Client: My target is a type II toxin-antitoxin system RelE/ParE family toxin from Burkholderiales, possibly just one domain of it: MRRFAVSVLPEAEADIREAFLWYRERSPLAADGFRSEVSEAIDDLAESAGVWPRDEDDVYRRVLRRFPYTIHYELAESVVNVLAVAHHSRRPGFWRDR

The starting design is a nanobody, numbered sequentially along its chain: EVQLVESGGGLVQPGGSLRLSCAASGYPVSDLTMGWYRQAPGKGREFVAAITRSGSTTYADSVKGRFTISRDNSKNTVYLQMNSLRAEDTAVYYCAASRAGETPIEYWGQGTQVTVSS

Co-folded model of the target and the binder:
Amino acid sequence: MRRFAVSVLPEAEADIREAFLWYRERSPLAADGFRSEVSEAIDDLAESAGVWPRDEDDVYRRVLRRFPYTIHYELAESVVNVLAVAHHSRRPGFWRDR
Amino acid sequence: EVQLVESGGGLVQPGGSLRLSCAASGYPVSDLTMGWYRQAPGKGREFVAAITRSGSTTYADSVKGRFTISRDNSKNTVYLQMNSLRAEDTAVYYCAASRAGETPIEYWGQGTQVTVSS
Repeated sequence: MRRFAVSVLPEAEADIREAFLWYRERSPLAADGFRSEVSEAIDDLAESAGVWPRDEDDVYRRVLRRFPYTIHYELAESVVNVLAVAHHSRRPGFWRDR
Repeated sequence: EVQLVESGGGLVQPGGSLRLSCAASGYPVSDLTMGWYRQAPGKGREFVAAITRSGSTTYADSVKGRFTISRDNSKNTVYLQMNSLRAEDTAVYYCAASRAGETPIEYWGQGTQVTVSS
């Protein structure tokens, strides 16, 4: 049962595309795997967005199981806004400046 | 170490069917993204089909509707069912696998020949 409406901001869509292209240049199979896992994790937020950890600014994070990426999102009034899909080497909070 | 062994190639007439198998060892296929590539003489290797860990599938446009990739986790094997074969499907078919991670590594089989000829 969907409890939340999920929206992916254009900057987060660009994050996903950039990561996908990085993998595709190295392993097309890994790129397909990455896209599948990200899509499933984002879709799952429609039911589970409230259960994941959040920071002091109320930004939630969902760590992917098999790739070193984290989905950063905000949750307000049953709406999920995906702010970033970030490699673990990125500076925390970088999405606030863009 | 992941090892892949293809089988099921052969000679077939146009319009015919073949089923390729890719038996994996050293790692469960349920934790891999696996796929099939092919290489015709004098051409580069081209993507045919892939199946992800979750079971999502992707196909090259040239084979959509004719080829089906599938997986049997209990046999640690991935299959390619090839129907309505055409002369342009003639190639060496390679099974490939990728483990997820920071630096993805691809494993390749030795290939199996498929020849479509009257």

How does it sit on the toxin?

Consultant: It has no reliable placement. All structures here are computed models, so every effect on binding is a prediction, not a measurement.

Client: The first trial is G101P, in the nanobody's CDR3. What happens?

Consultant: Predicted affinity decreases. Proline restricts the backbone where glycine leaves it flexible, but neither version docks convincingly, so no contact explains the drop.

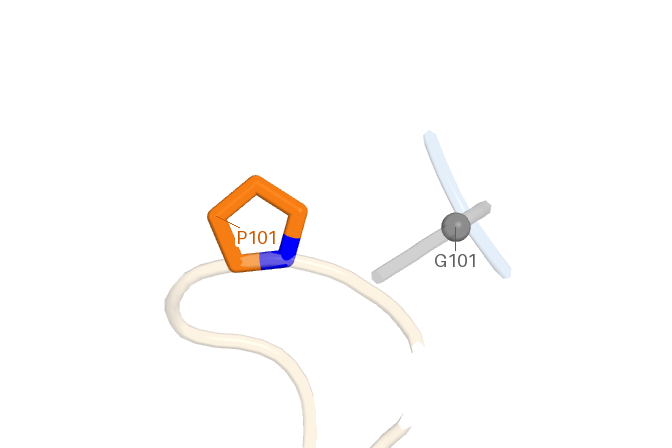
G101P, with no target residue near enough to draw; close-ups show the old side chain in gray, the new in orange and target residues in blue. Here and below, any dashes link polar atoms that lie close in one sampled model; some don't hold up in repeat predictions, and the text doesn't count them.

Client: What about A50N and T58V in CDR2, with E102M in CDR3?

Consultant: That combination comes out behind in the prediction. The placement is still uncertain, and the three effects cannot be separated.

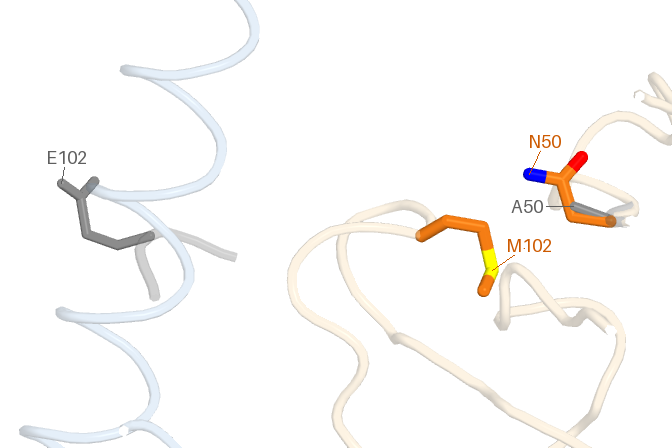
E102M and A50N, with no target residue within drawing range.

Client: And A97N, at the start of CDR3?

Consultant: Computed binding goes down. A larger, polar side chain replaces a methyl group, but there is no dependable interface to show why that matters. We keep the starting sequence.

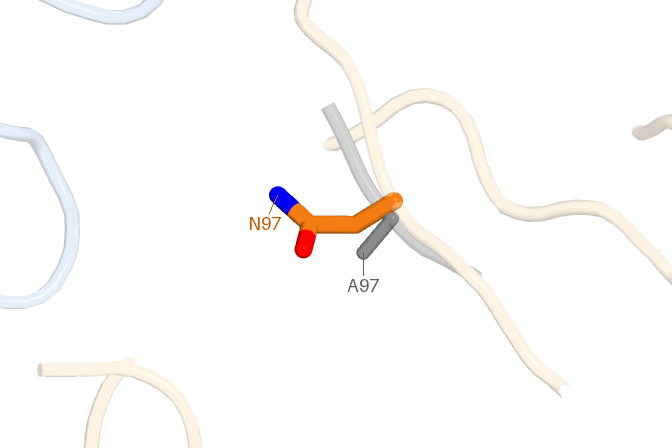
A97N, with no target residue close enough to show.

Client: What do R53W and T58S in CDR2 do alongside T103P in CDR3?

Consultant: Predicted affinity increases, and a defined pose appears. The nanobody's W53 lies against the toxin's G33, R66 and F67 and hydrogen-bonds to its E37. S58 only grazes target D32, while P103 brushes target W22 and R26. A broad ring plausibly suits the space over a helical glycine, though no swap is tested alone. This becomes the working design.

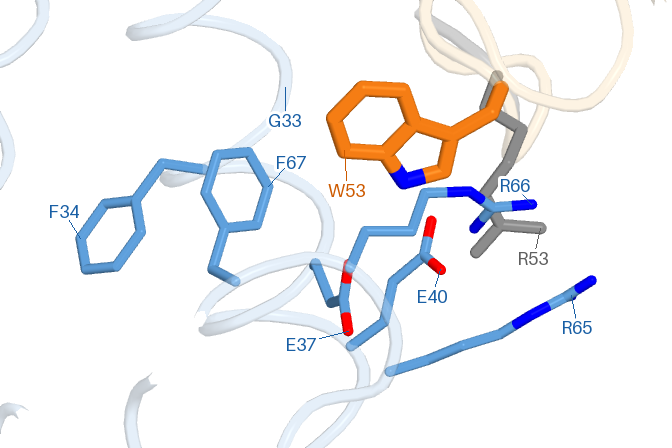
R53W among target residues including G33, E37, R66 and F67.

Client: Building on that, how does A100P in CDR3 fare?

Consultant: It is predicted to bind more weakly. The alanine rests against the toxin's loop residues R66 and F67, and with proline the pose becomes uncertain. Perhaps CDR3, in this sequence, cannot accommodate the stiffer backbone.

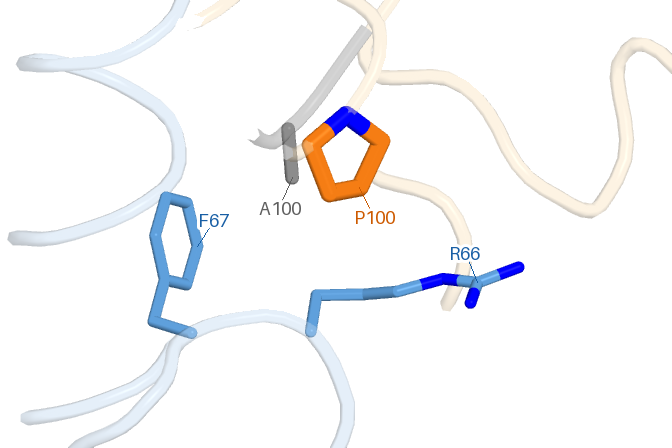
A100P beside target R66 and F67.

Client: Suppose CDR3 takes A97P and S98D.

Consultant: Computed binding goes down sharply, and the docking is no longer trustworthy. A97 just reaches target L29, while S98 hydrogen-bonds to target S27 and meets L29 and A30. A charge beside those nonpolar residues could be costly, as could proline's backbone constraint.

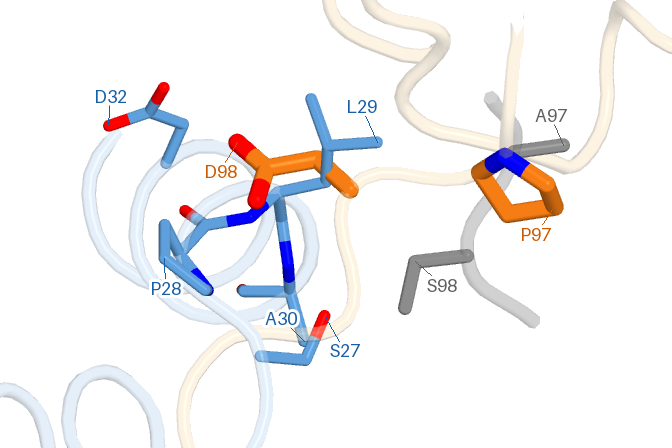
S98D and A97P near target S27, P28, L29, A30 and D32.

Client: What if W53R restores the arginine, together with E102S in CDR3?

Consultant: Predicted affinity is far lower, with no settled pose. The pair removes both the tryptophan and a glutamate that contacts target W22, P68 and H87 and hydrogen-bonds to that histidine. Arginine might also be repelled by the toxin's R66, but either swap could be responsible.

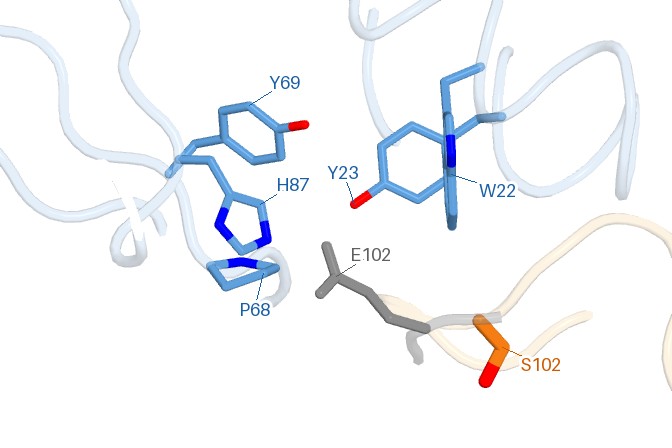
E102S with target W22, Y23, P68, Y69 and H87.

Client: How about T33D in CDR1, plus P103L and P104R in CDR3?

Consultant: The prediction puts this variant far behind and cannot place it reliably. The nanobody's T33 touches target L29, P103 has only glancing contacts, and P104 nestles among target W22, Y23, R26, S27 and A30. Charges on those largely nonpolar patches are a plausible cause, though the swaps are not separated.

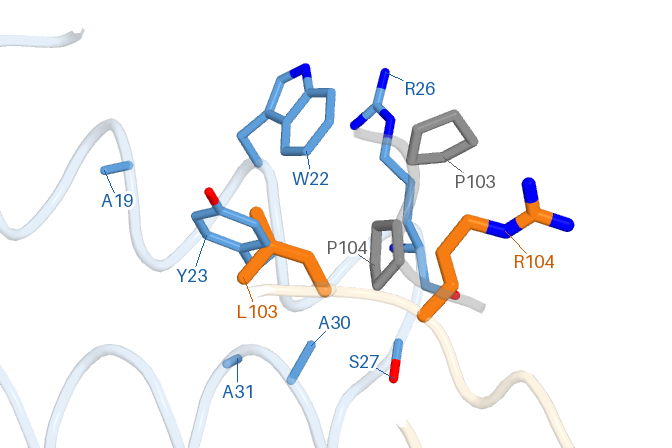
P104R and P103L near target W22, Y23, R26, S27 and A30.

Client: And T33V alone?

Consultant: This one is predicted to bind more tightly, and it joins the working design. Both threonine and valine contact the toxin's L29. Trading a hydroxyl for a methyl keeps the shape and probably gives that leucine a better hydrophobic partner.

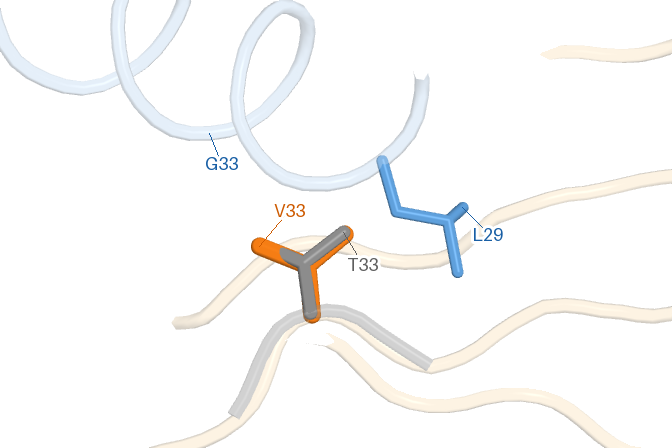
T33V beside target L29 and G33.

Client: What does P104N do?

Consultant: Predicted affinity decreases steeply, and the pose loses definition. Proline's nonpolar ring sits against the toxin's aromatic W22 and Y23, where a polar amide likely gives up water without enough in return.

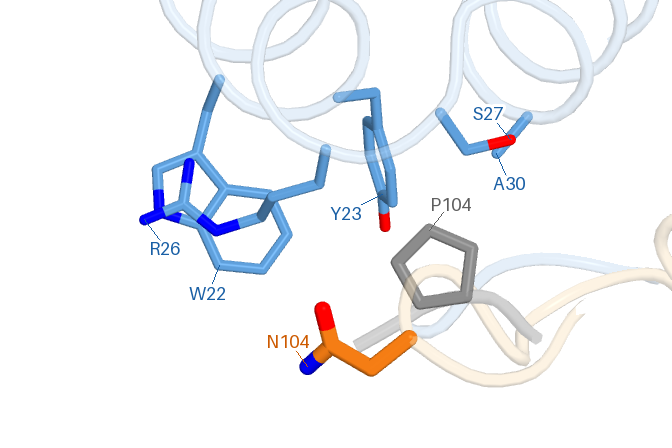
P104N with target W22, Y23, R26, S27 and A30.

Client: How does G35H, in CDR1, compare?

Consultant: It comes out far behind in the prediction, without a credible docking. The nanobody's glycine only skims target L29, but may be leaving room for it that a histidine ring would fill.

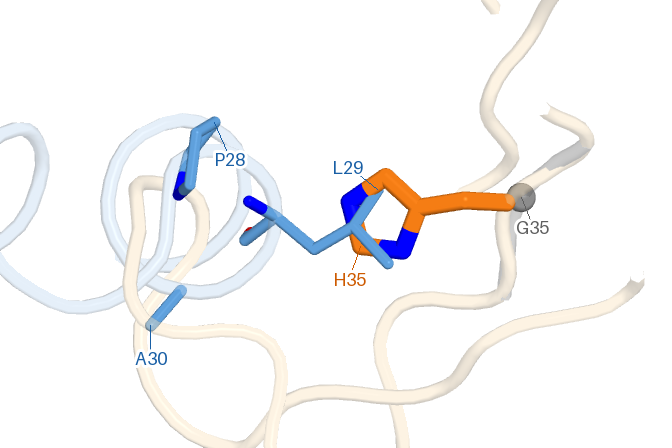
G35H near target P28, L29 and A30.

Client: Back at position 104, what about P104L?

Consultant: Computed binding goes up, so leucine is carried forward. It keeps proline's contacts with target W22, Y23, R26 and S27, though not A30, and its longer hydrocarbon chain may cover the aromatic rings better. Elsewhere, the nanobody's Y37 meets target P28, S58 hydrogen-bonds to target D32, and G101 forms a backbone-to-backbone hydrogen bond with target R66. Meanwhile S98 lets go of the toxin's S27 and A30, and A100 of its F67.

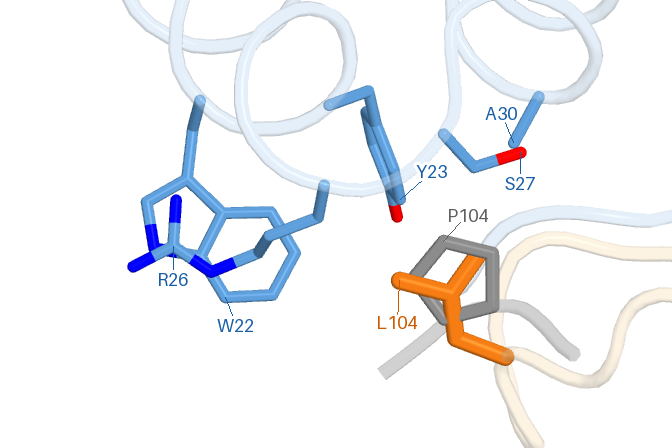
P104L with target W22, Y23, R26, S27 and A30.

Client: And next door in CDR3, I105K?

Consultant: Predicted affinity is higher, and lysine enters the working design. Neither side chain holds a steady contact with the toxin, so the reason is unclear and may be indirect. The backbone of the nanobody's D31 gains a hydrogen bond to target R66, and W53 trades contact with target F67 for S36 and E37. S54 loses a hydrogen bond to target S36, and E102 leaves target P68.

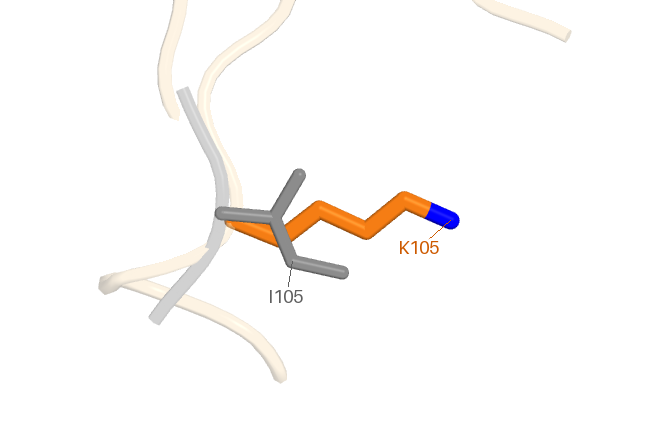
I105K, with no target residue near enough to appear.

Client: What happens with A100P and E106L together in CDR3?

Consultant: The pair comes out ahead in the prediction, and both stay. P100 contacts target R65 as well as R66. At 106, a hydrogen bond to target S27 gives way to hydrophobic contact with L29, which the nanobody's F47 and A50 now reach too. Since A100P alone lowers predicted affinity in the earlier design, either leucine outweighs its cost or the changed surroundings now suit proline.

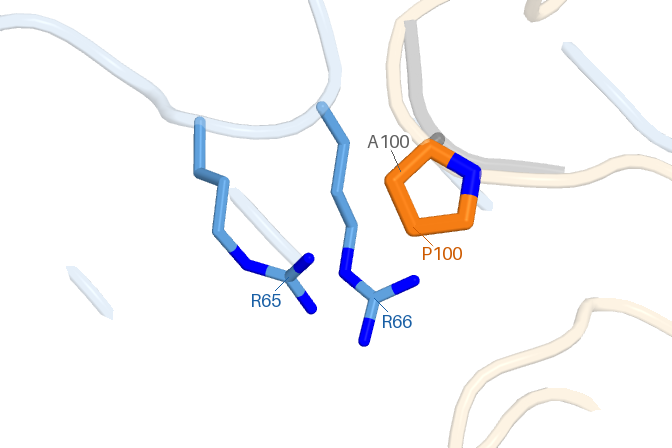
A100P beside target R65 and R66.

Client: What is the effect of G101R?

Consultant: Predicted affinity is about the same, so glycine remains. The hydrogen bond to target R66 survives, as it needs only backbone atoms. The new arginine brings positive charge near target R65, while the nanobody's S98 gains contact with target L29, and those effects may cancel.

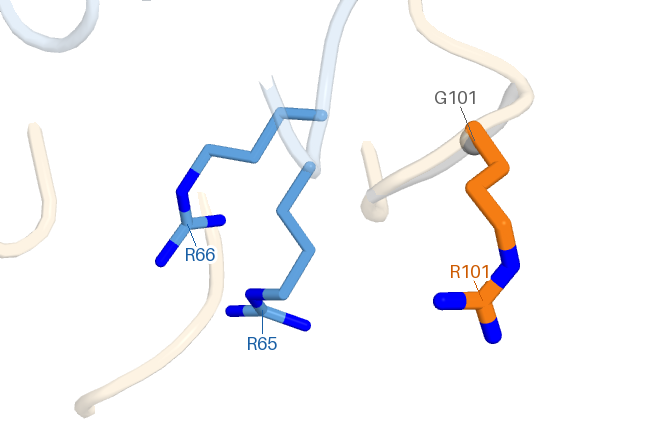
G101R next to target R65 and R66.

Client: And T52R, in CDR2?

Consultant: It is predicted to bind much more weakly, and its placement becomes doubtful. Threonine fits against the toxin's helix at D32 and S36, hydrogen-bonding to the serine. Arginine could in principle pair with that aspartate, but is probably too long for the space.

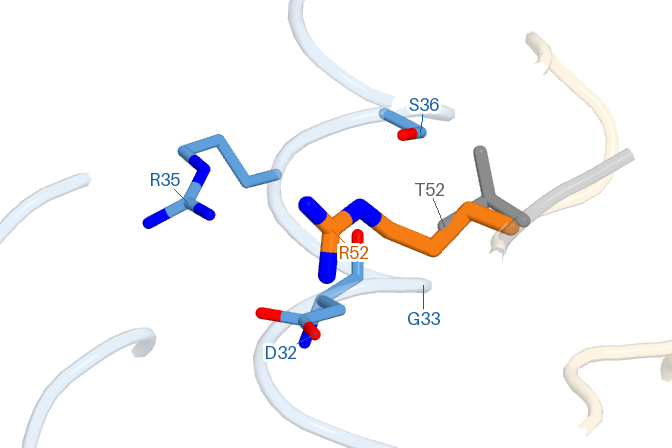
T52R with target D32, G33, R35 and S36.

Client: What if L104P puts the proline back?

Consultant: Computed binding goes down a long way. Leucine now contacts target W22 and Y23, whereas proline meets Y23, S27 and A30 and misses the tryptophan. The nanobody's F47 also leaves target P28 and L29, and D31 loses its backbone hydrogen bond to target R66. W53 regains target F67 and S54 hydrogen-bonds to target S36 and E40, apparently without compensating. Leucine stays.

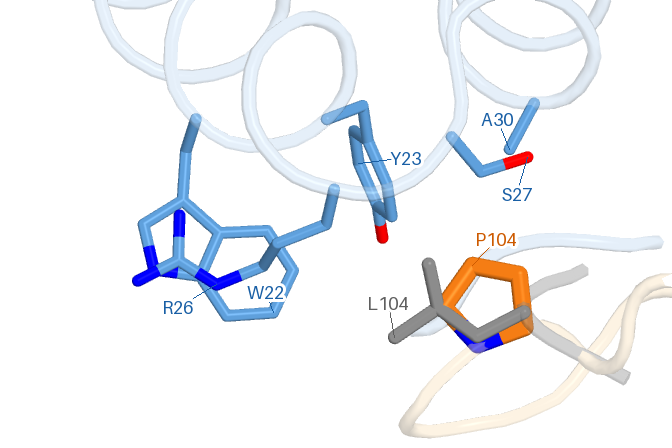
L104P with target W22, Y23, R26, S27 and A30.

Client: Which design is best overall?

Consultant: The working design, carrying T33V, R53W, T58S, A100P, T103P, P104L, I105K and E106L. Its predicted affinity is far higher than the starting design's, and its interface is modelled with confidence.

Its sequence is: EVQLVESGGGLVQPGGSLRLSCAASGYPVSDLVMGWYRQAPGKGREFVAAITWSGSTSYADSVKGRFTISRDNSKNTVYLQMNSLRAEDTAVYYCAASRPGEPLKLYWGQGTQVTVSS

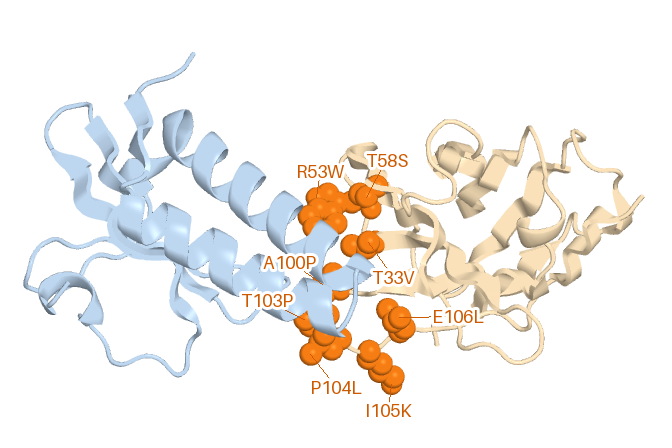
The whole final complex, with the target pale blue, the binder pale orange and side chains that differ from the start as orange spheres.

Client: So what does this target want from a binder?

Consultant: The predictions favor a hydrophobic pocket around the toxin's L29, built from the nanobody's V33, A50 and L106 and framework residues Y37 and F47, with G35 kept small. They also favor leucine at 104, against target W22 and Y23.

Along the toxin's helix from D32 to E40, the modelled interface uses small hydroxyl side chains and a broad aromatic ring. The binder's T52 hydrogen-bonds to S36, its S58 to D32, and its W53 covers G33 while bonding to E40. At the toxin's R65 to F67 loop, the binder's acidic D31 forms salt bridges with both arginines, its G101 supplies a backbone hydrogen bond, and its P100 and P103 add nonpolar contact.

The predictions argue against bulk at binder positions 35 and 52, and against asparagine or a return to proline at 104. Less certainly, because those swaps come in groups, they disfavor charges at 33, 98 and 104, and giving up W53 and E102 together.